# Changes to a minibinder against a MarR family regulator

The target is a DNA-binding MarR family transcriptional regulator from Actinomycetes.

Target sequence: MDDDQSTEEHGPSALDSMLCFGLYAAARAMNRRYTTLLAPWGLTYPQYLVLIVLWEQPTVTISEIADKLMLDLGTTSPLVKRLDERGLLSRERSISDERRVVVRATEQGLAMREQLAHIPACIADATNITFPEFTSTLSTLHNVTSHLSTASAAGADVIERQN

Starting binder sequence: MKEVVELFKELLEEIKNVETKEELKKLKKKFAEKMREIVKKDPKALPFQFQLAHLIPGEKNGAKILKEGAEELLEMAEEEYEKEQ

Predicted starting complex, target first:
Amino acid sequence: MDDDQSTEEHGPSALDSMLCFGLYAAARAMNRRYTTLLAPWGLTYPQYLVLIVLWEQPTVTISEIADKLMLDLGTTSPLVKRLDERGLLSRERSISDERRVVVRATEQGLAMREQLAHIPACIADATNITFPEFTSTLSTLHNVTSHLSTASAAGADVIERQN
Amino acid sequence: MKEVVELFKELLEEIKNVETKEELKKLKKKFAEKMREIVKKDPKALPFQFQLAHLIPGEKNGAKILKEGAEELLEMAEEEYEKEQ
Repeated sequence: MDDDQSTEEHGPSALDSMLCFGLYAAARAMNRRYTTLLAPWGLTYPQYLVLIVLWEQPTVTISEIADKLMLDLGTTSPLVKRLDERGLLSRERSISDERRVVVRATEQGLAMREQLAHIPACIADATNITFPEFTSTLSTLHNVTSHLSTASAAGADVIERQN
Repeated sequence: MKEVVELFKELLEEIKNVETKEELKKLKKKFAEKMREIVKKDPKALPFQFQLAHLIPGEKNGAKILKEGAEELLEMAEEEYEKEQ
């Protein structure tokens, strides 16, 4: 029997019961909102995250950026390169260790912090959750991310550390 | 971080005098602006700007939630300030 459109609301679906789908859907929804908010500055969400790292710590290595964002170097290097091309940061290869690339926020990159200062409030309004819901959700997400990252990394990292 | 600690102490004091939704709205706007100014001078305050964004905006956070959340953020800010000493 075909569903009646006037009574389309249905019982729980399998996807609604899956934590992984909930995270996937929330991340996609969040990314779409950031895309809209960042469009006037021509920034992508990952580029915004790189700037946040630099606003807290104006001089870092590319490896430190990759670690903080939980990205690999192959993903991180192009992000940093594009921000360098826009004058928001500079890159400098270390003379003493050519694999060490130092990234510094420029004055223009630091000034972007004020231009984007409205974004946290816009995101908070769009999510429209209470502060206790926010803190509880963030704590749970940190735990899930930590456990999943440790289990996956433990397979590879434990072997390397034991050596 | 001293300014972040002082911000939350001031917020907690001013919450005591809020009786209307209009006063609450003005309070929320005032402290969002104060945090933006602190972050300009002290980038270590940036994490507290992100957390304050979820405390102050939004009609779902009434006065009780605002007070309890500000107390929680004050404790966190005091811990970070002590690490700097």

All structures and binding effects described here are predicted by computation, and none has been measured in the laboratory.

## 1. H54F

In comparison to the starting design, the binder carrying H54F shows a predicted gain in affinity for the target. H54, in binder helix 3, rests against target A124 and F134. Phenylalanine keeps both partners and also reaches target I129, which suggests that a nonpolar ring suits this hydrophobic patch better than the polar imidazole. The gain comes even though binder N61 and I65 lose their packing against target F131 and P132, respectively. This variant becomes the running best.

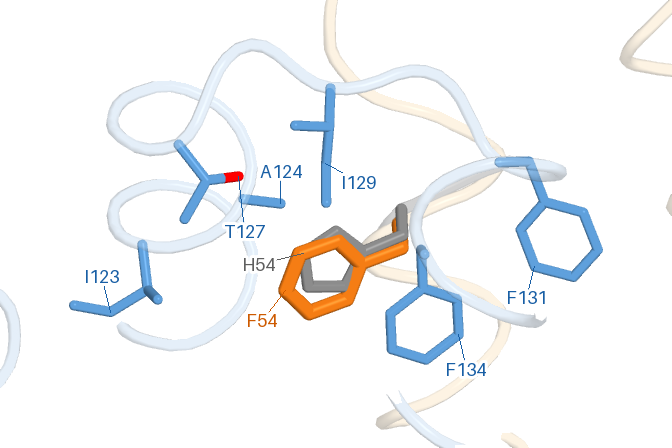
H54F among target I123, A124, T127, I129, F131 and F134, with the old side chain gray, the new one orange and target residues blue. Only one of the repeated predictions is pictured each time, with dashes for its possible hydrogen bonds; the description keeps to bonds found in a majority of the models.

## 2. Q49M and E75K

Together, Q49M and E75K in the binder are expected to raise affinity for the target. In helix 3, Q49 has no lasting target contact, whereas methionine grazes target P120. Position 75, in helix 4, makes no stable contact with either charge. Binder I65 also regains target P132. Added nonpolar surface or the shift in charge could be responsible, but neither change is tested alone. Both are carried forward.

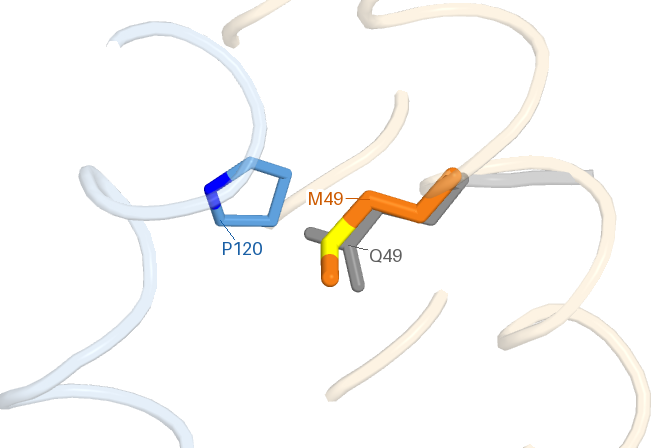
Q49M beside target P120.

## 3. E72Q

Predicted binding of the target after E72Q remains comparable to that of the running best. Glutamate and glutamine at this helix 4 position both only brush target F131 and T135, so the negative charge probably matters little here. The change is not kept.

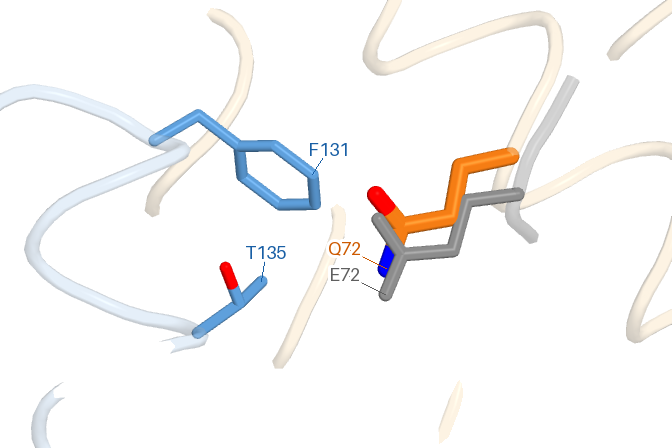
E72Q with target F131 and T135.

## 4. L55S and I65V

Relative to the running best, L55S with I65V is predicted to strongly disfavor complex formation. Serine in helix 3 still touches target F131, but offers the ring a small polar group in place of leucine's hydrocarbon surface. In helix 4, I65 lies against target T130 and P132, while the shorter valine only skims F131 and P132. Binder P57 picks up a contact with target A124. Poorer packing around target F131 is a plausible cause, though the two changes cannot be separated. Both are dropped.

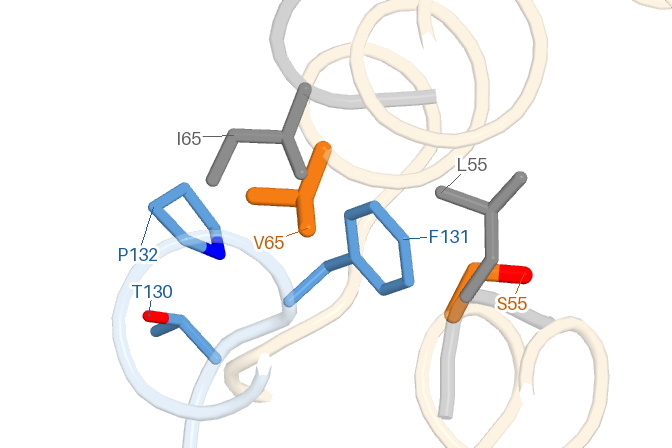
L55S and I65V with target T130, F131 and P132.

## 5. L46Q

The binder is modified through L46Q, and its computed affinity for the target falls. L46, in helix 3, sits against target W55 and E56. Glutamine keeps E56 and forms a hydrogen bond to the backbone of target I52, but leaves W55. The new bond apparently does not make up for leucine's nonpolar fit, perhaps because an amide must shed water to enter the interface. Leucine stays.

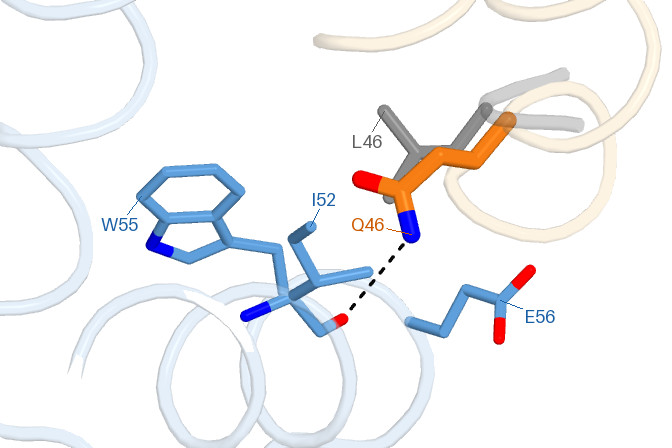
L46Q with target I52, W55 and E56.

## 6. L46F and F54W

Compared with the running best, the binder carrying L46F and F54W shows a loss of predicted affinity. Both changes enlarge helix 3 side chains. F46 retains target W55 and trades E56 for R113. W54 keeps target A124, I129 and F134 and adds I123, T127 and F131. Touching more residues need not mean fitting better, and either ring may be too bulky, but the pair does not reveal which. Neither is kept.

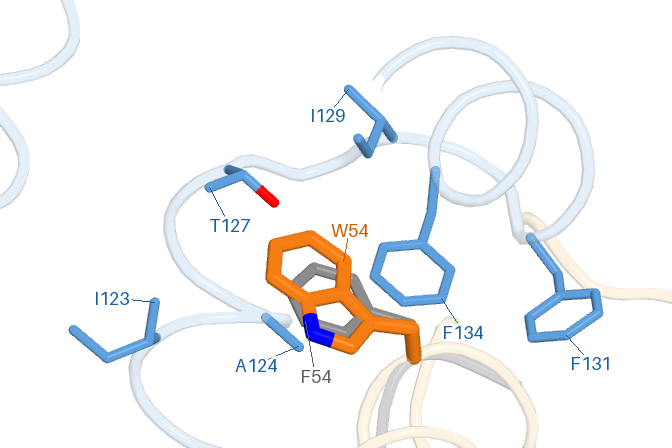
F54W among target I123, A124, T127, I129, F131 and F134.

## 7. L55V

L55V in the binder is expected to lower affinity for the target sharply. Valine still meets target F131, so the contacts alone do not explain the size of the loss. Branching next to the backbone makes valine a poorer helix former than leucine, and it may also present the wrong shape to the ring. The running best keeps L55.

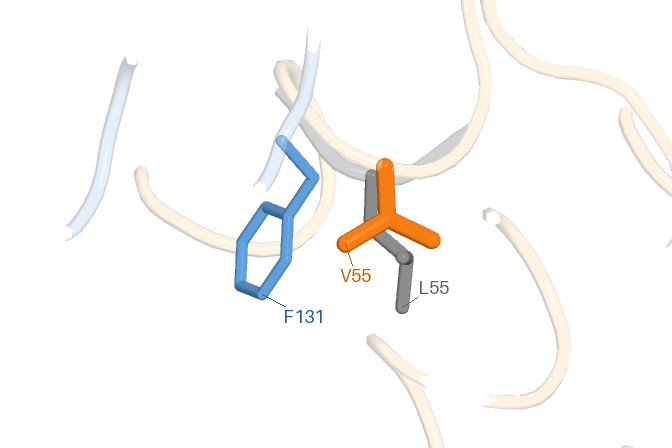
L55V beside target F131.

## 8. L46Y

Modelled binding of the target deteriorates after L46Y. Like phenylalanine before it, tyrosine contacts target W55 and R113 in place of W55 and E56. Binder V39 also stops packing against target R113. With no second change present, this variant suggests that an aromatic ring fits position 46 less well than leucine does. It is set aside.

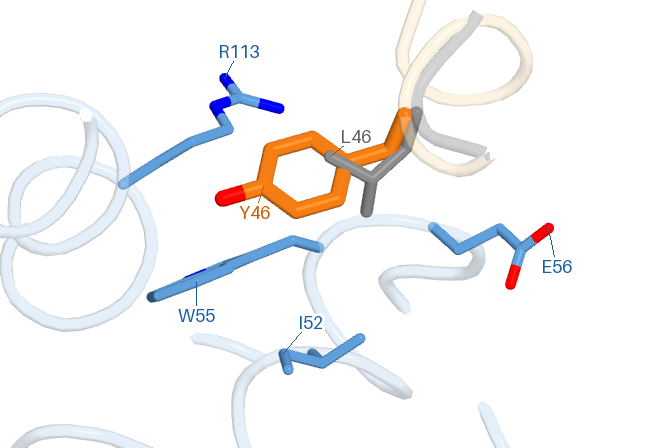
L46Y with target I52, W55, E56 and R113.

## 9. K40E and L55E

Relative to the running best, K40E with L55E seems in the prediction to disfavor complex formation severely. K40, in helix 2, forms a salt bridge with target E114 and a backbone hydrogen bond to R113, while L55 lies against target F131. The variant cannot be placed reliably on the target, so its contacts are unknown. Repulsion from target E114 and the cost of a charge beside target F131 are both possible causes. Neither change is carried forward.

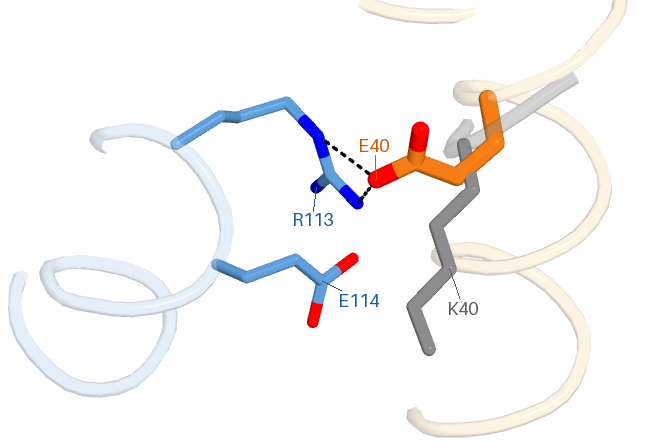
K40E with target R113 and E114.

## 10. K40H

With K40H, the binder's predicted affinity for the target holds steady. Histidine preserves the backbone hydrogen bond to target R113 and the packing against E114, and replaces the salt bridge with a hydrogen bond to E114. A full positive charge therefore appears unnecessary here. The running best is unchanged.

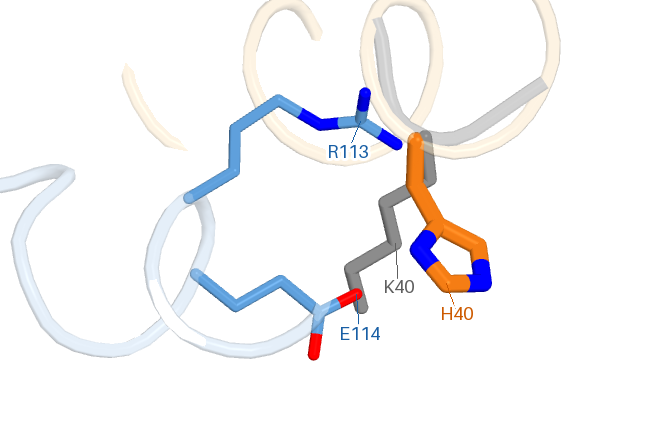
K40H with target R113 and E114.

## 11. P57G

In comparison to the running best, the binder carrying P57G shows a large predicted gain in affinity. P57, in the loop after helix 3, leans on target A121, whereas glycine makes only light contact with target A124 and D125. Its neighbors form new backbone hydrogen bonds, binder G58 to target D125 and binder E59 to target N128, while binder I65 loses target P132.

Proline restricts the backbone, and glycine permits angles that other residues rarely adopt. That freedom probably lets the loop settle where its main chain can bond to the target. This variant becomes the running best.

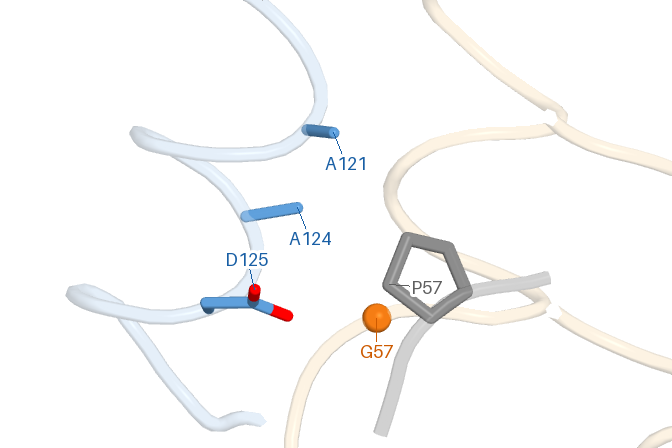
P57G with target A121, A124 and D125.

## 12. R36K

R36K in the binder is expected to leave affinity for the target intact. Arginine in helix 2 touches target A117 and H118, and lysine keeps the charge but reaches only A117. The H118 contact thus seems to contribute little. R36 is retained.

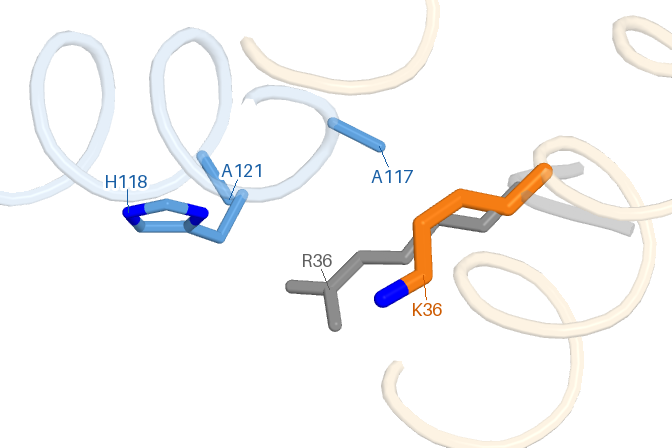
R36K with target A117, H118 and A121.

## 13. M49E and F50L

Computed binding of the target remains comparable after M49E and F50L, both in helix 3. Glutamate exchanges methionine's glancing contacts with target A117 and P120 for a salt bridge to target R113. Leucine at 50 keeps target P120 but falls short of I52. Elsewhere, binder P47 gains target E56, and binder K40 loses its backbone hydrogen bond to target R113. These effects may cancel, or each may be small. Neither change is adopted.

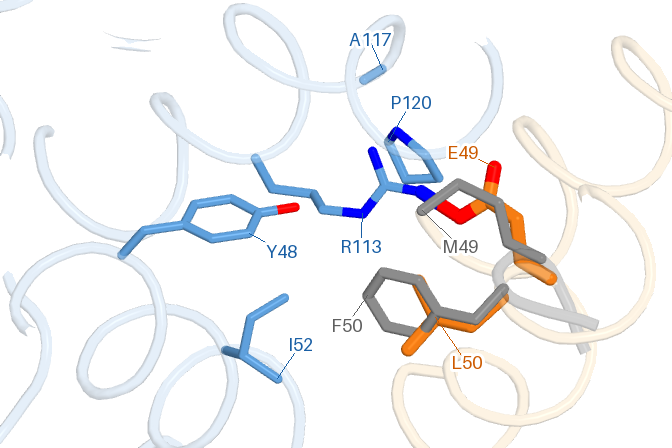
M49E and F50L with target Y48, I52, R113, A117 and P120.

## 14. L46R

Relative to the running best, L46R is predicted to disfavor complex formation. Leucine at this stage touches target W55, E56 and R113. Arginine keeps only the W55 packing and brings its positive charge close to R113. Binder V39 loses its packing against that same target arginine, and binder K40 loses its backbone bond to it. Charge repulsion may add to the cost of giving up leucine's fit. The change is discarded.

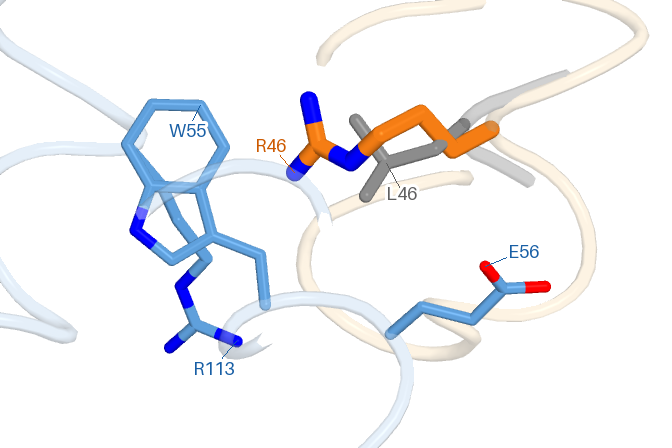
L46R with target W55, E56 and R113.

## 15. Q51W

The binder is modified through Q51W, and its modelled affinity stays about level. Both side chains at this helix 3 position rest on target F134, and the larger ring finds no additional partner. The site appears to have room for bulk without rewarding it. Q51 stays.

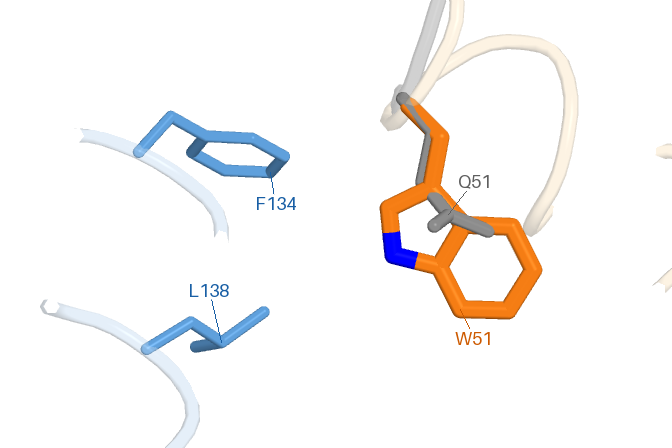
Q51W with target F134 and L138.

## 16. K40M and F50L

Compared with the running best, the binder carrying K40M and F50L shows essentially no change in predicted affinity. Methionine gives up the salt bridge to target E114, but lies along R113 and E114 and keeps the backbone hydrogen bond. L50 again holds target P120 without I52, and binder L46 slips off target W55. The result agrees with K40H in suggesting that the salt bridge is replaceable. It also cautions against explaining the preference for L46 by the W55 contact alone. The running best stands.

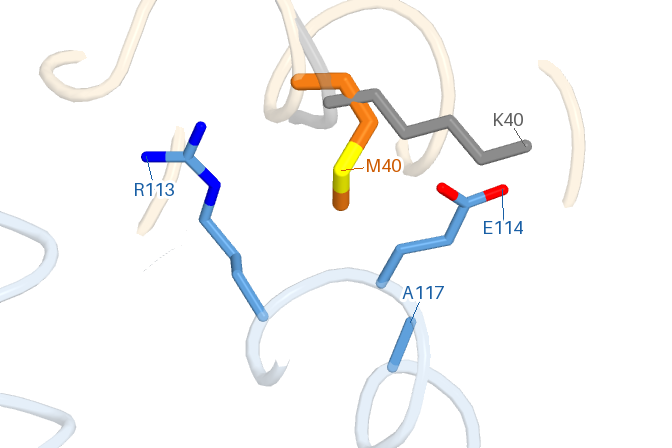
K40M with target R113, E114 and A117.

## 17. L73F

L73F in the binder is expected to lower affinity for the target. Leucine and phenylalanine both reach target F131 from helix 4, while binder I65 shifts from target T130 to P132. The larger ring may nudge the helix out of position, although the contacts give no clear cause. L73 is kept.

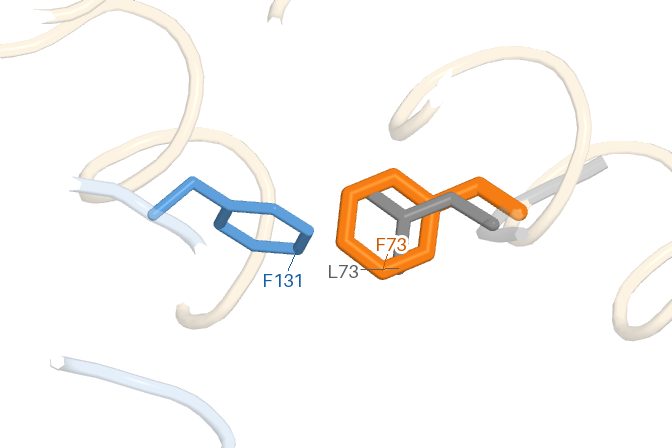
L73F beside target F131.

## 18. L55G

Predicted binding of the target deteriorates after L55G. With no side chain, position 55 hardly reaches target F131, and glycine may also loosen helix 3. The loss is smaller than with valine, so side chain size alone is unlikely to explain this position, though the two variants start from different running bests. The change is not kept.

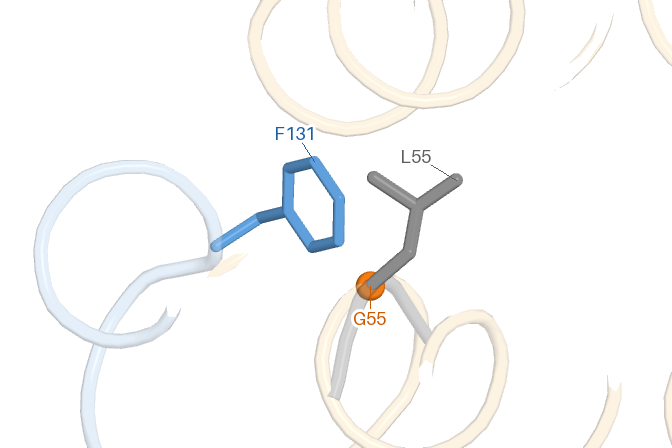
L55G beside target F131.

## The final design

The overall best is variant 11, which carries H54F, Q49M, E75K and P57G. It is predicted to bind far better than the starting design, and its interface is modelled with confidence.

Final binder sequence: MKEVVELFKELLEEIKNVETKEELKKLKKKFAEKMREIVKKDPKALPFMFQLAFLIGGEKNGAKILKEGAEELLKMAEEEYEKEQ

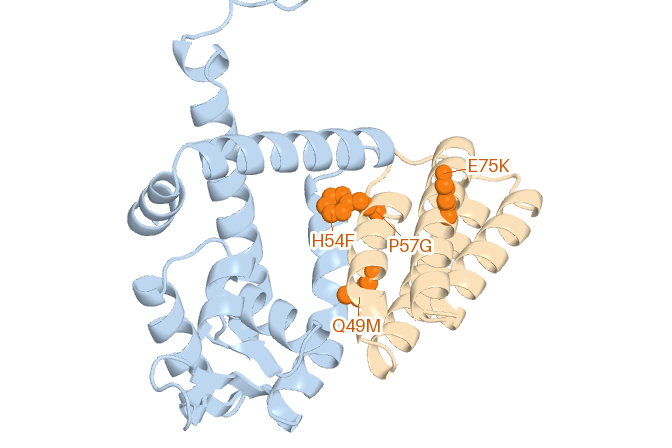
The whole final complex, with the target pale blue, the binder pale orange and the side chains that differ from the start as orange spheres.

## What this target wants from a binder

The predictions favor a nonpolar face on binder helix 3, with side chains of particular shapes. Phenylalanine at 54 suits the patch formed by target A124, T127, I129 and F134. Leucine at 55 meets target F131, as does leucine at 73 from helix 4, and leucine at 46 fits among target W55, E56 and R113. They also favor glycine at 57, which appears to free the binder loop for backbone hydrogen bonds to target D125 and N128. Binder M49 and K75 are supported only as a pair.

Binder positions 36, 40, 51 and 72 tolerate the single changes tried, and leucine at 50 is tolerated in both of its pairings, but none of these variants improves predicted affinity.

The predictions argue against polar, positively charged or aromatic replacements at 46, phenylalanine at 73 and proline at 57. Above all, they argue against replacing L55: every variant that does so loses predicted affinity, most of them heavily, even when the replacement is as similar as valine.